Designing a nanobody against Paenibacillus acetyl-CoA acetyltransferase

How does a binder grip a surface where greasy and charged side chains lie side by side? Covering hydrophobic groups is generally favorable, but stripping water from a nearby charge has a cost. This site on acetyl-CoA acetyltransferase from Paenibacillus poses that problem. All structures and binding effects here are computed predictions, and none is an experimental measurement.

The target, possibly a single domain of the protein: MMNEPIQQQLQPLYQADPAMVQSVKSARDRVHDVARHCLNRPVRVHTMAGHVHEGVIVHVDDDHLYIRVTVHDQTRGFFNPLASAYAYNDVILPLVLYNLLAITLLYT

The starting nanobody: QLQLVESGGGLVQAGGSMRLSCAASGTIEKYLMGWHRQAPGKQRELVAKIVFGSTSYDDSVKGRFTISRDNTKNTVYLQMNSLKVEDTAVYYCAAKDFGYGRKEYWGQGTQVTVSS

Predicted complex (target, then binder):
Amino acid sequence: MMNEPIQQQLQPLYQADPAMVQSVKSARDRVHDVARHCLNRPVRVHTMAGHVHEGVIVHVDDDHLYIRVTVHDQTRGFFNPLASAYAYNDVILPLVLYNLLAITLLYT
Amino acid sequence: QLQLVESGGGLVQAGGSMRLSCAASGTIEKYLMGWHRQAPGKQRELVAKIVFGSTSYDDSVKGRFTISRDNTKNTVYLQMNSLKVEDTAVYYCAAKDFGYGRKEYWGQGTQVTVSS
């Protein structure tokens, strides 16, 4: 019986712990479900980097949610160069689901 | 680089209808897409925009114009009904990447002329 040599020379420089991978996937699935229930609703989202985003969730896919935020900035908006940029410069910001710490509904 | 080509413009009687098309050289699903217009001697103005399933219109065209898109054909449409002489302009298709300070892509424009 040949015991074929295994290619032992190619090892990953980093290997995530399988238990950690499972926890991350479970958290992502929960965040995805919450985000879908908040579609088209105003939310506050906290990220692992410490950023806070407020806006309306307009779409969710497997890896991101997409939040429309209003940027209060003096530059002209892409779609309306005559309008005040700080009032109408809406931006669609993709946020990676794996990076989210909290999603909070904002009531009108 | 995304390239946009408008078509479907021309001459139409007031009260008539016309559909503009904007063919993109690549996928448009994850872009903010829009139509602008520029009448002679005026600044370019936003007419309609669409991102995912969300649409928005300038007050002057609400109820008359409809923006839509077909992601499988990488095409955006502007259905224009009940056209008025003041709708006469060059119509431009535009795309904006997501995120802050994102790139904008513009078509060359198509002329729409509404005669009384």
């Amino acid at each position: 019986m040949m015991n074929e040599p295994i290619q032992q020379q190619l090892q990953p420089l980093y290997q995530a712990d399988p238990a950690m991978v499972q926890s991350v996937k479970s958290a992502r699935d929960r965040v995805h479900d919450v985000a879908r229930h908040c579609l088209n609703r105003p939310v506050r989202v906290h990220t692992m980097a410490g950023h806070v985003h407020e806006g309306v969730i307009v779409h969710v896919d497997d890896d991101h949610l997409y939040i429309r935020v209003t940027v209060h900035d003096q530059t002209r908006g892409f779609f309306n160069p005559l309008a005040s940029a700080y009032a109408y410069n809406d931006v669609i910001l993709p946020l990676v689901l794996y990076n989210l710490l909290a999603i909070t509904l904002l009531y009108t | 680089q995304l390239q946009l080509v408008e078509s479907g413009g021309g001459l139409v009687q007031a009260g008539g209808s016309m559909r503009l098309s904007c063919a993109a050289s690549g996928t448009i699903e994850k872009y903010l897409m829009g139509w602008h217009r520029q009448a002679p001697g005026k600044q370019r103005e936003l007419v309609a925009k669409i991102v995912f399933g969300s649409t928005s219109y300038d007050d002057s065209v609400k109820g008359r114009f409809t923006i839509s898109r077909d992601n499988t054909k990488n095409t955006v449409y502007l259905q224009m009904n009940s056209l008025k002489v003041e709708d006469t302009a060059v119509y431009y298709c535009a795309a904006k990447d997501f995120g802050y300070g994102r790139k904008e892509y513009w078509g060359q424009g198509t002329q729409v002329t509404v005669s009384s």

Numbering runs sequentially along each chain, with no antibody scheme. At the start, binder K30 in CDR1 forms a salt bridge with target D61 and a hydrogen bond to Y66. In CDR2, binder V51 rests on target I92, and binder F52 on target V58, H59 and Y66. CDR3 brings F98, G99 and Y100 against the target strand spanning V91 to P94. Each variant is made from and compared with the template, meaning the best design so far.

1. Q: The mutation L32->V shortens a binder CDR1 residue that has no lasting contact with the target. Is this variant predicted to be a weaker or stronger partner? A: Weaker, it appears, and no reliable bound position emerges. The contacts do not explain the loss.

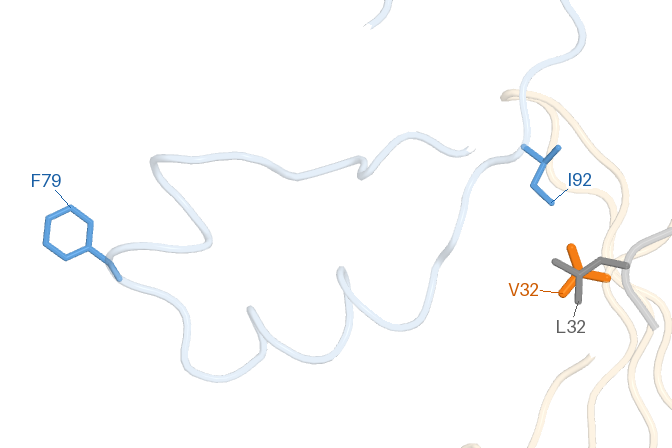
Binder L32->V near target F79 and I92, with the old side chain gray, the new one orange and target residues blue. In every panel, a dashed line is a polar contact in that particular model; the discussion ignores those that don't recur across predictions.

2. Q: Binder S54 in CDR2 grazes target R68, and binder G99 shares a backbone hydrogen bond with target I92. What is the computed verdict on S54->E with G99->Y: a help, a hindrance, or neither? A: A hindrance. The variant cannot be placed with confidence. Tyrosine may crowd the backbone pairing, though the glutamate could also contribute.

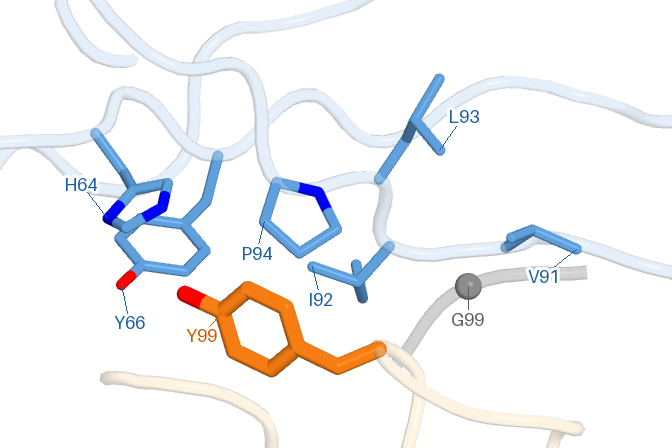
Binder G99->Y, laid onto the template's pose, near target Y66, V91 and I92.

3. Q: Binder M33 in CDR1 makes no steady target contact, while F52 lies against target V58, H59 and Y66. Is the binder expected to bind better with M33->V and F52->L? A: No, worse, and its placement is uncertain. Leucine may cover less of the patch than a ring does, but the mutations are not separated here.

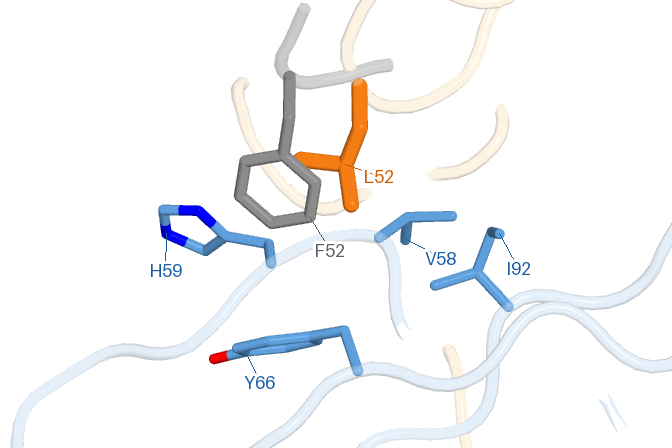
Binder F52->L beside target V58, H59, Y66 and I92.

4. Q: S54->T changes the binder residue brushing target R68, and G99->P the one paired with the backbone of target I92. Is the modelled partnership weaker or stronger? A: Weaker, it appears, with no dependable pose. Proline has no amide hydrogen to donate and restricts the backbone, so it plausibly disturbs the pairing. Threonine's share is unknown.

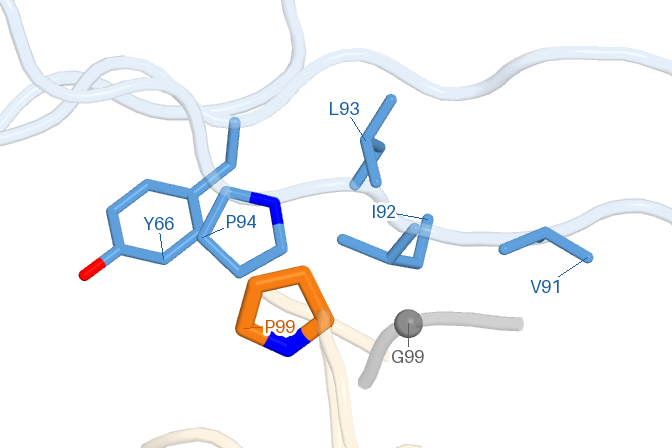
Binder G99->P, laid onto the template's pose, near target V91, I92 and L93.

5. Q: Binder L32 has no regular target partner, and F52 covers target V58, H59 and Y66. Are L32->V and F52->H together a predicted help, a hindrance, or neither? A: A hindrance, and no convincing complex forms. The more polar histidine may suit this patch poorly, but L32->V is already unfavorable alone.

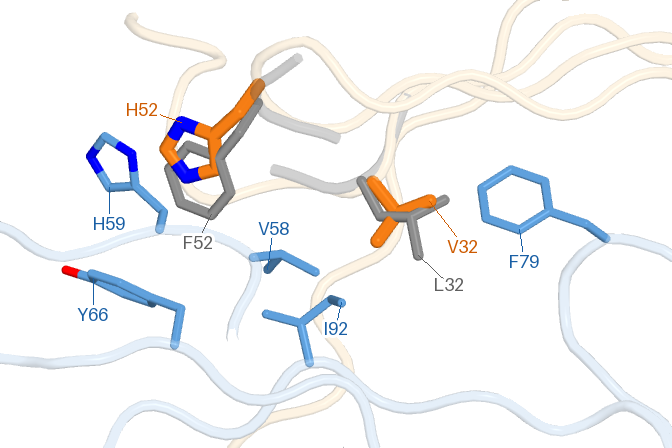
Binder F52->H and L32->V, laid onto the template's pose, with target V58, H59, Y66 and I92.

6. Q: Binder L32 lacks a steady contact, and K96 in CDR3 only just reaches target D90. Is predicted binding better with L32->E and K96->R? A: Yes, far better, and this variant becomes the template. Binder E32 forms a salt bridge with target R68, while binder R96 forms one with target D90 and hydrogen-bonds to its backbone. Elsewhere, binder R102 settles against target V91. Like charges also approach: binder E32 nears target D90, and binder R96 and K49 near target R68. A network of alternating charges probably suits this acid and base pair, though no single mutation or bridge can take the credit.

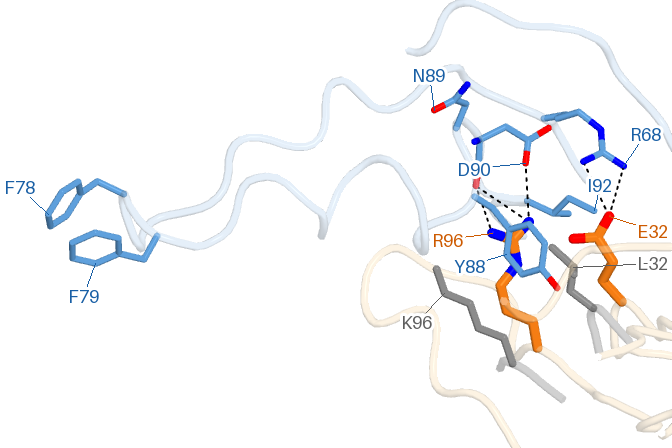
Binder K96->R and L32->E with target R68, Y88, D90 and I92.

7. Q: F52->L, now alone, replaces the binder ring lying on target V58, H59 and Y66. Is this a weaker or stronger partner in the prediction? A: Far weaker, it appears, with no trustworthy pose. Leucine is hydrophobic too, so the patch seems to need the size or flat face of phenylalanine.

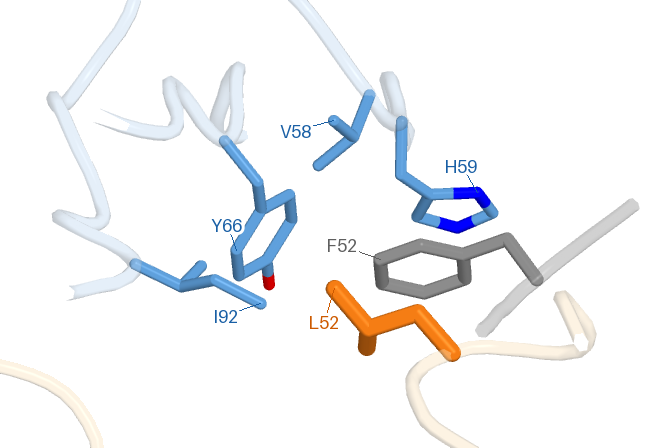
Binder F52->L with target V58, H59, Y66 and I92.

8. Q: Binder R96 bonds to target D90 close to R68, and binder F98 nestles against target Y66, I92 and P94. What is the computed verdict on R96->K with F98->L? A: A hindrance. The binder shifts, K96 holds no steady contact, and L98 keeps only target I92. Binder S54 replaces F52 on target V58, binder Y100 leaves target V71, and binder R102 loses a hydrogen bond to the backbone of target Y88. Either smaller side chain could be loosening the fit.

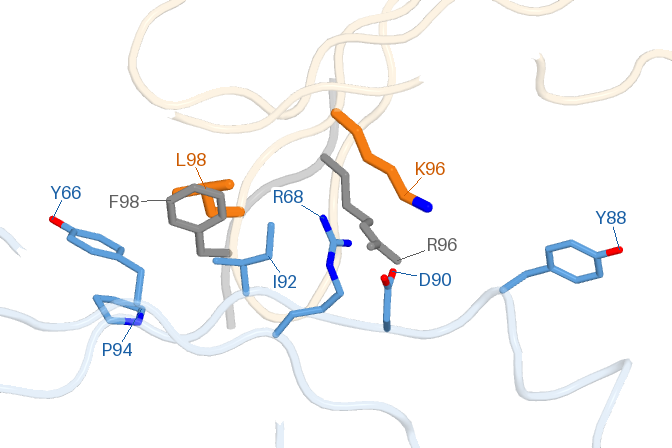
Binder R96->K and F98->L with target Y66, D90, I92 and P94.

9. Q: Binder E32 bridges to target R68 near D90, and binder F52 sits on target V58, H59 and Y66. Is binding expected to improve with E32->D and F52->Y? A: No, it is far worse, and the pose becomes uncertain. The shorter acid may fall short of R68, or the added hydroxyl may fit poorly. This pair cannot distinguish the two.

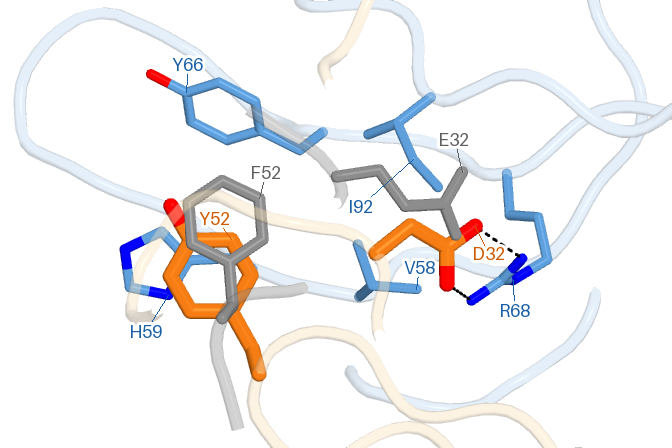
Binder E32->D and F52->Y with target V58, H59, Y66 and R68.

10. Q: F98->G removes the binder side chain touching target Y66, I92 and P94. Is the variant a weaker or stronger partner, as modelled? A: Far weaker, it appears, with no well-defined complex. Glycine likely leaves the hydrophobic patch uncovered and makes CDR3 more flexible.

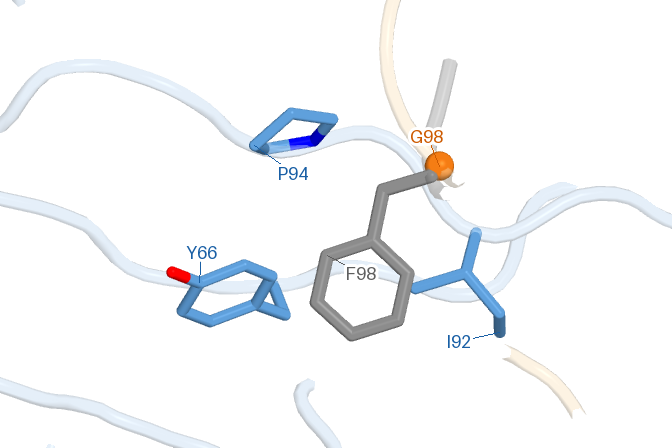
Binder F98->G beside target Y66, I92 and P94.

11. Q: Binder Y31 in CDR1 has no persistent target contact. Is Y31->K a help, a hindrance, or neither for predicted binding? A: A help, and it is carried into the template. K31 has no steady partner either. Binder S54 takes over from F52 on target V58, and binder R102 loses its hydrogen bond to the backbone of target Y88. These changes do not clearly explain the gain.

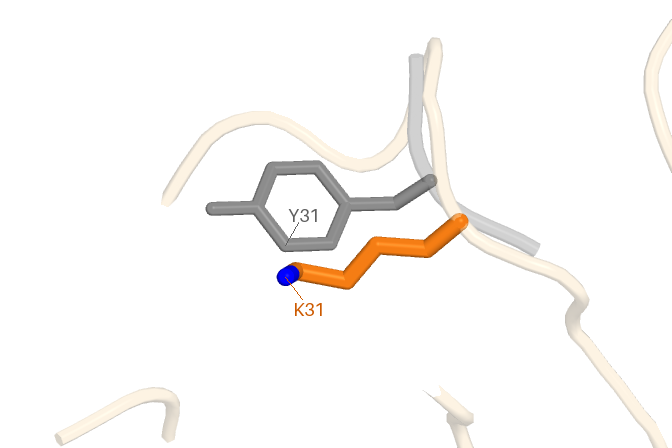
Binder Y31->K, with no target residue close enough to draw.

12. Q: K103->E reverses the charge of a binder CDR3 residue with no regular target partner. Is computed binding better? A: No, about the same, so the template keeps K103. E103 also finds no partner, and binder S54 slips off target V58. Charge here seems to matter little.

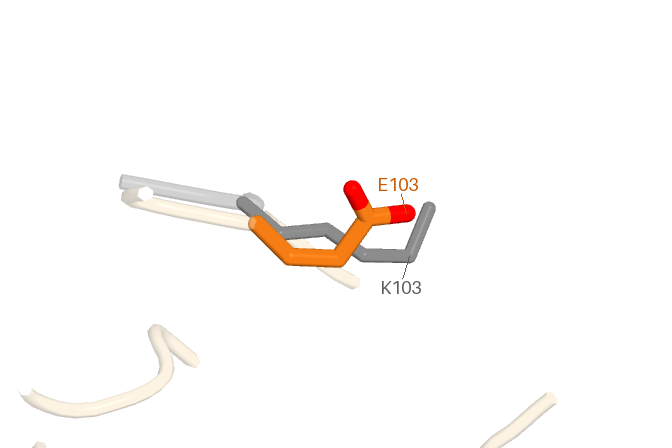
Binder K103->E, with no target residue near enough to show.

13. Q: Neither binder G53 in CDR2 nor E104 in CDR3 steadily touches the target. Do G53->E and E104->P make a weaker or stronger predicted partner? A: Stronger, it appears, and both join the template. Binder E53 brushes target H59, and binder P104 rests against target Y88. Proline rings often sit well on aromatic faces, which may explain the gain, although neither mutation is tested alone.

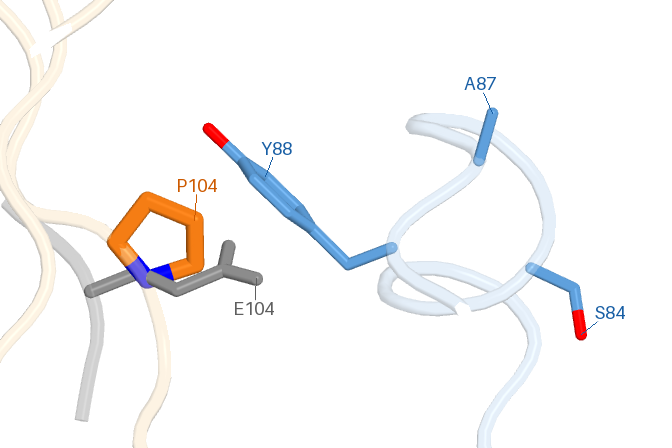
Binder E104->P near target S84, A87 and Y88.

14. Q: Binder F98 lies against target Y66, I92 and P94. What is the modelled verdict on F98->L by itself: help, hindrance, or neither? A: A hindrance. Leucine reaches the same residues, so the difference probably lies in how fully they are covered. A broad ring can offer more surface and an aromatic interaction with Y66.

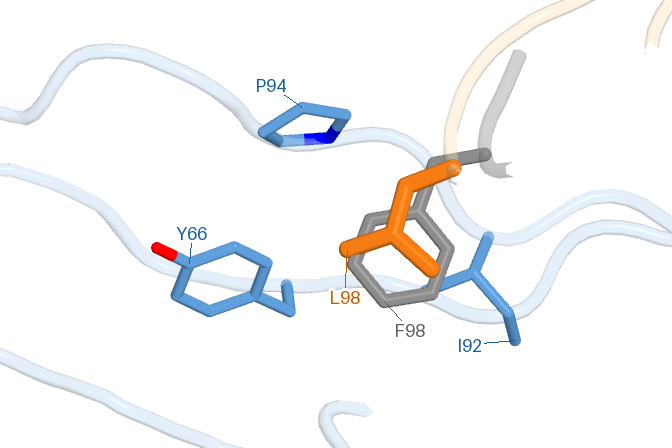
Binder F98->L beside target Y66, I92 and P94.

15. Q: Binder K49 in CDR2 forms a salt bridge with target D90 near R68, and binder F52 now rests on target H59 and Y66. Is predicted binding better with K49->Y and F52->Y? A: No, far worse. Y49 leans on target R68 and hydrogen-bonds to it, and Y52 keeps the old ring's partners. However, the binder shifts, and the salt bridges from its positions 49 and 32 are gone. A disrupted charge network is one likely cause, but both variants containing F52->Y fare badly, so the hydroxyl is also suspect.

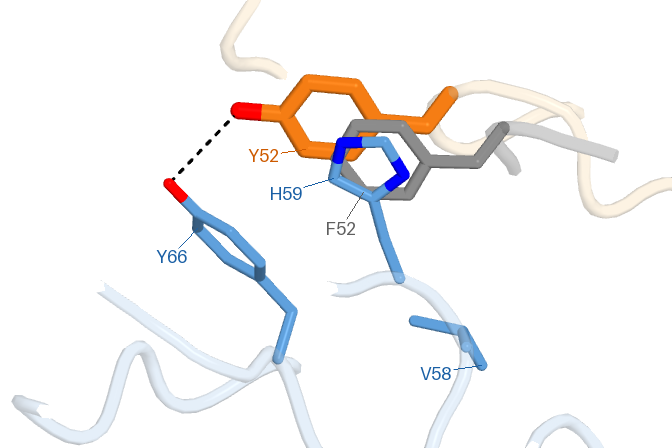
Binder F52->Y beside target V58, H59 and Y66.

16. Q: Y100->R replaces a binder ring that spans target V71, V91 and L93. Is the expected partnership weaker or stronger? A: Apparently neither, and Y100 stays. R100 touches only target L93. Its long hydrocarbon stem may replace enough of the ring's packing to make up the difference.

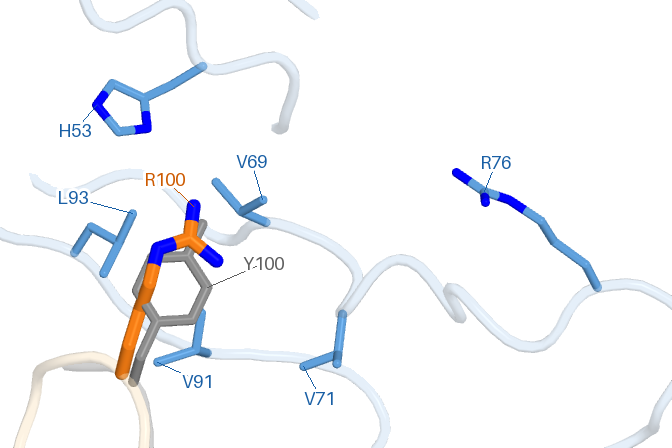
Binder Y100->R with target V71, V91 and L93.

17. Q: Binder E32 pairs with target R68 and lies near target D90. Is E32->D alone a computed help, a hindrance, or neither? A: Neither, really, so E32 stays. D32 loses the bridge, remains near D90 and touches target I92. Meanwhile target R68 gains a hydrogen bond from binder S54 and is no longer close to binder R96, which may compensate. This tolerance points toward F52->Y as the trouble in variant 9, though the template differs.

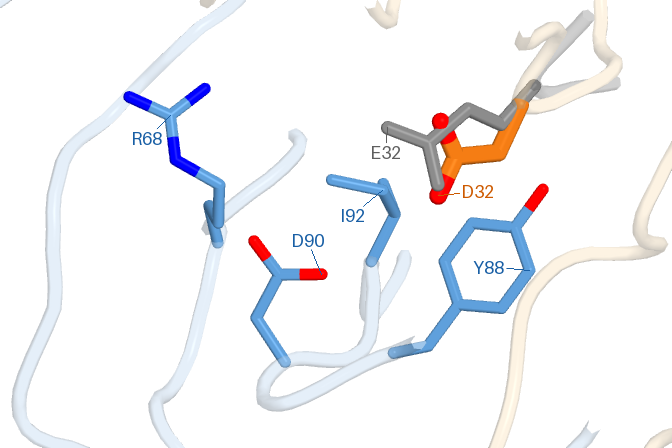
Binder E32->D with target R68, Y88, D90 and I92.

18. Q: Binder K49 bridges to target D90 beside R68, and binder G99 pairs with the backbone of target I92. Is modelled binding better with K49->M and G99->S? A: No, far worse. The pose moves, M49 merely skims target R68 and A87, and S99 loses the backbone bond. Binder F98 leaves target P94, and binder Y100 leaves target L93. Removing the charge, adding a side chain at 99, or both may unseat CDR3.

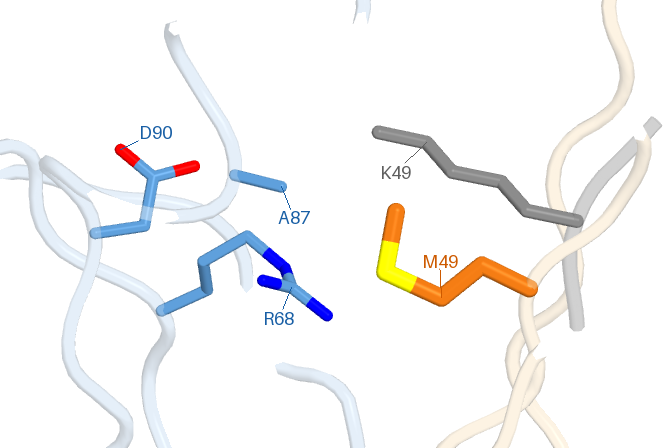
Binder K49->M near target R68, A87 and D90.

19. Q: Binder K49 and R96 both form salt bridges with target D90 near R68, and R96 also contacts target Y88 and the D90 backbone. Do K49->R and R96->L give a weaker or stronger predicted partner? A: Apparently neither, and the template stands. R49 keeps the bridge, still near R68, while L96 retains only target Y88. Binder P104 gains contact with target Y86. One positive partner for D90 may suffice, or the mutations may offset each other.

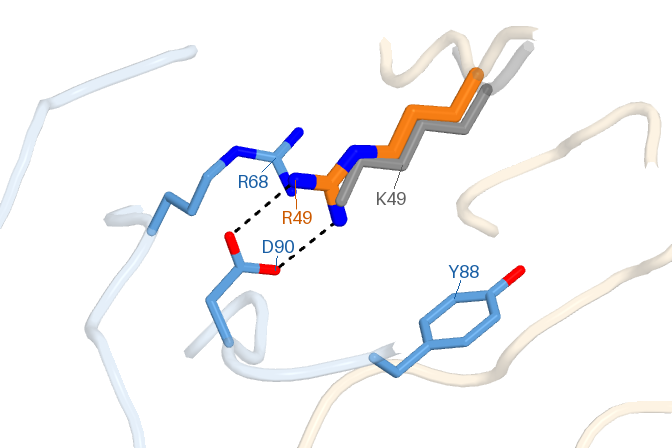
Binder K49->R near target R68, Y88 and D90.

The best design is variant 13, which carries Y31->K, L32->E, G53->E, K96->R and E104->P. It is predicted to bind far better than the starting nanobody. Its interface is modelled with confidence and includes the binder's framework, with H36 against target Y88 and both R44 and W106 against target Y86.

Its sequence: QLQLVESGGGLVQAGGSMRLSCAASGTIEKKEMGWHRQAPGKQRELVAKIVFESTSYDDSVKGRFTISRDNTKNTVYLQMNSLKVEDTAVYYCAARDFGYGRKPYWGQGTQVTVSS

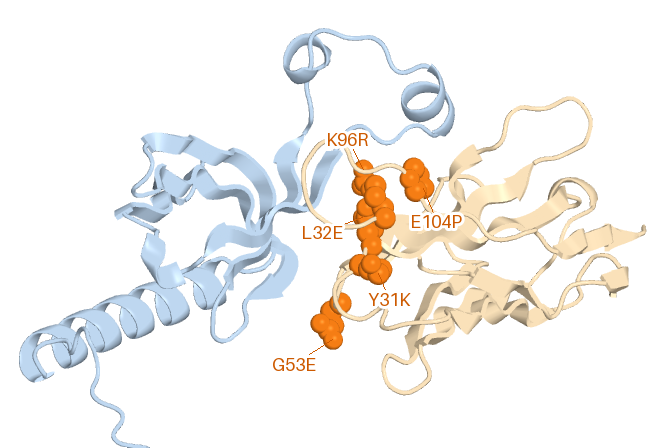
The whole final complex, with the target pale blue, the binder pale orange and side chains that differ from the start as orange spheres.

What does this target want from a binder? The predictions favor phenylalanine at binder position 52, against target H59 and Y66, and at 98, against target Y66, I92 and P94. Leucine falls short at both. They also favor glycine at 99, paired with the backbone of target I92, although its replacements always come with another mutation.

Around target R68 and D90, the predictions favor an acid of either length at binder 32 and a positive side chain at 49. Arginine at 96 belongs to the best design, but leucine is tolerated there alongside R49. Lysine at 31 helps for unclear reasons, and E53 with P104 helps as a pair. Binder position 100 accepts tyrosine or arginine, and 103 either charge. Binder K30 and V51 keep their contacts with target D61 and I92, but are never varied.

The changes to avoid, by these predictions, are shrinking either phenylalanine and, less certainly, placing a polar ring at 52, adding a side chain at 99 or removing the charge at 49. Valine at 32 is also disfavored.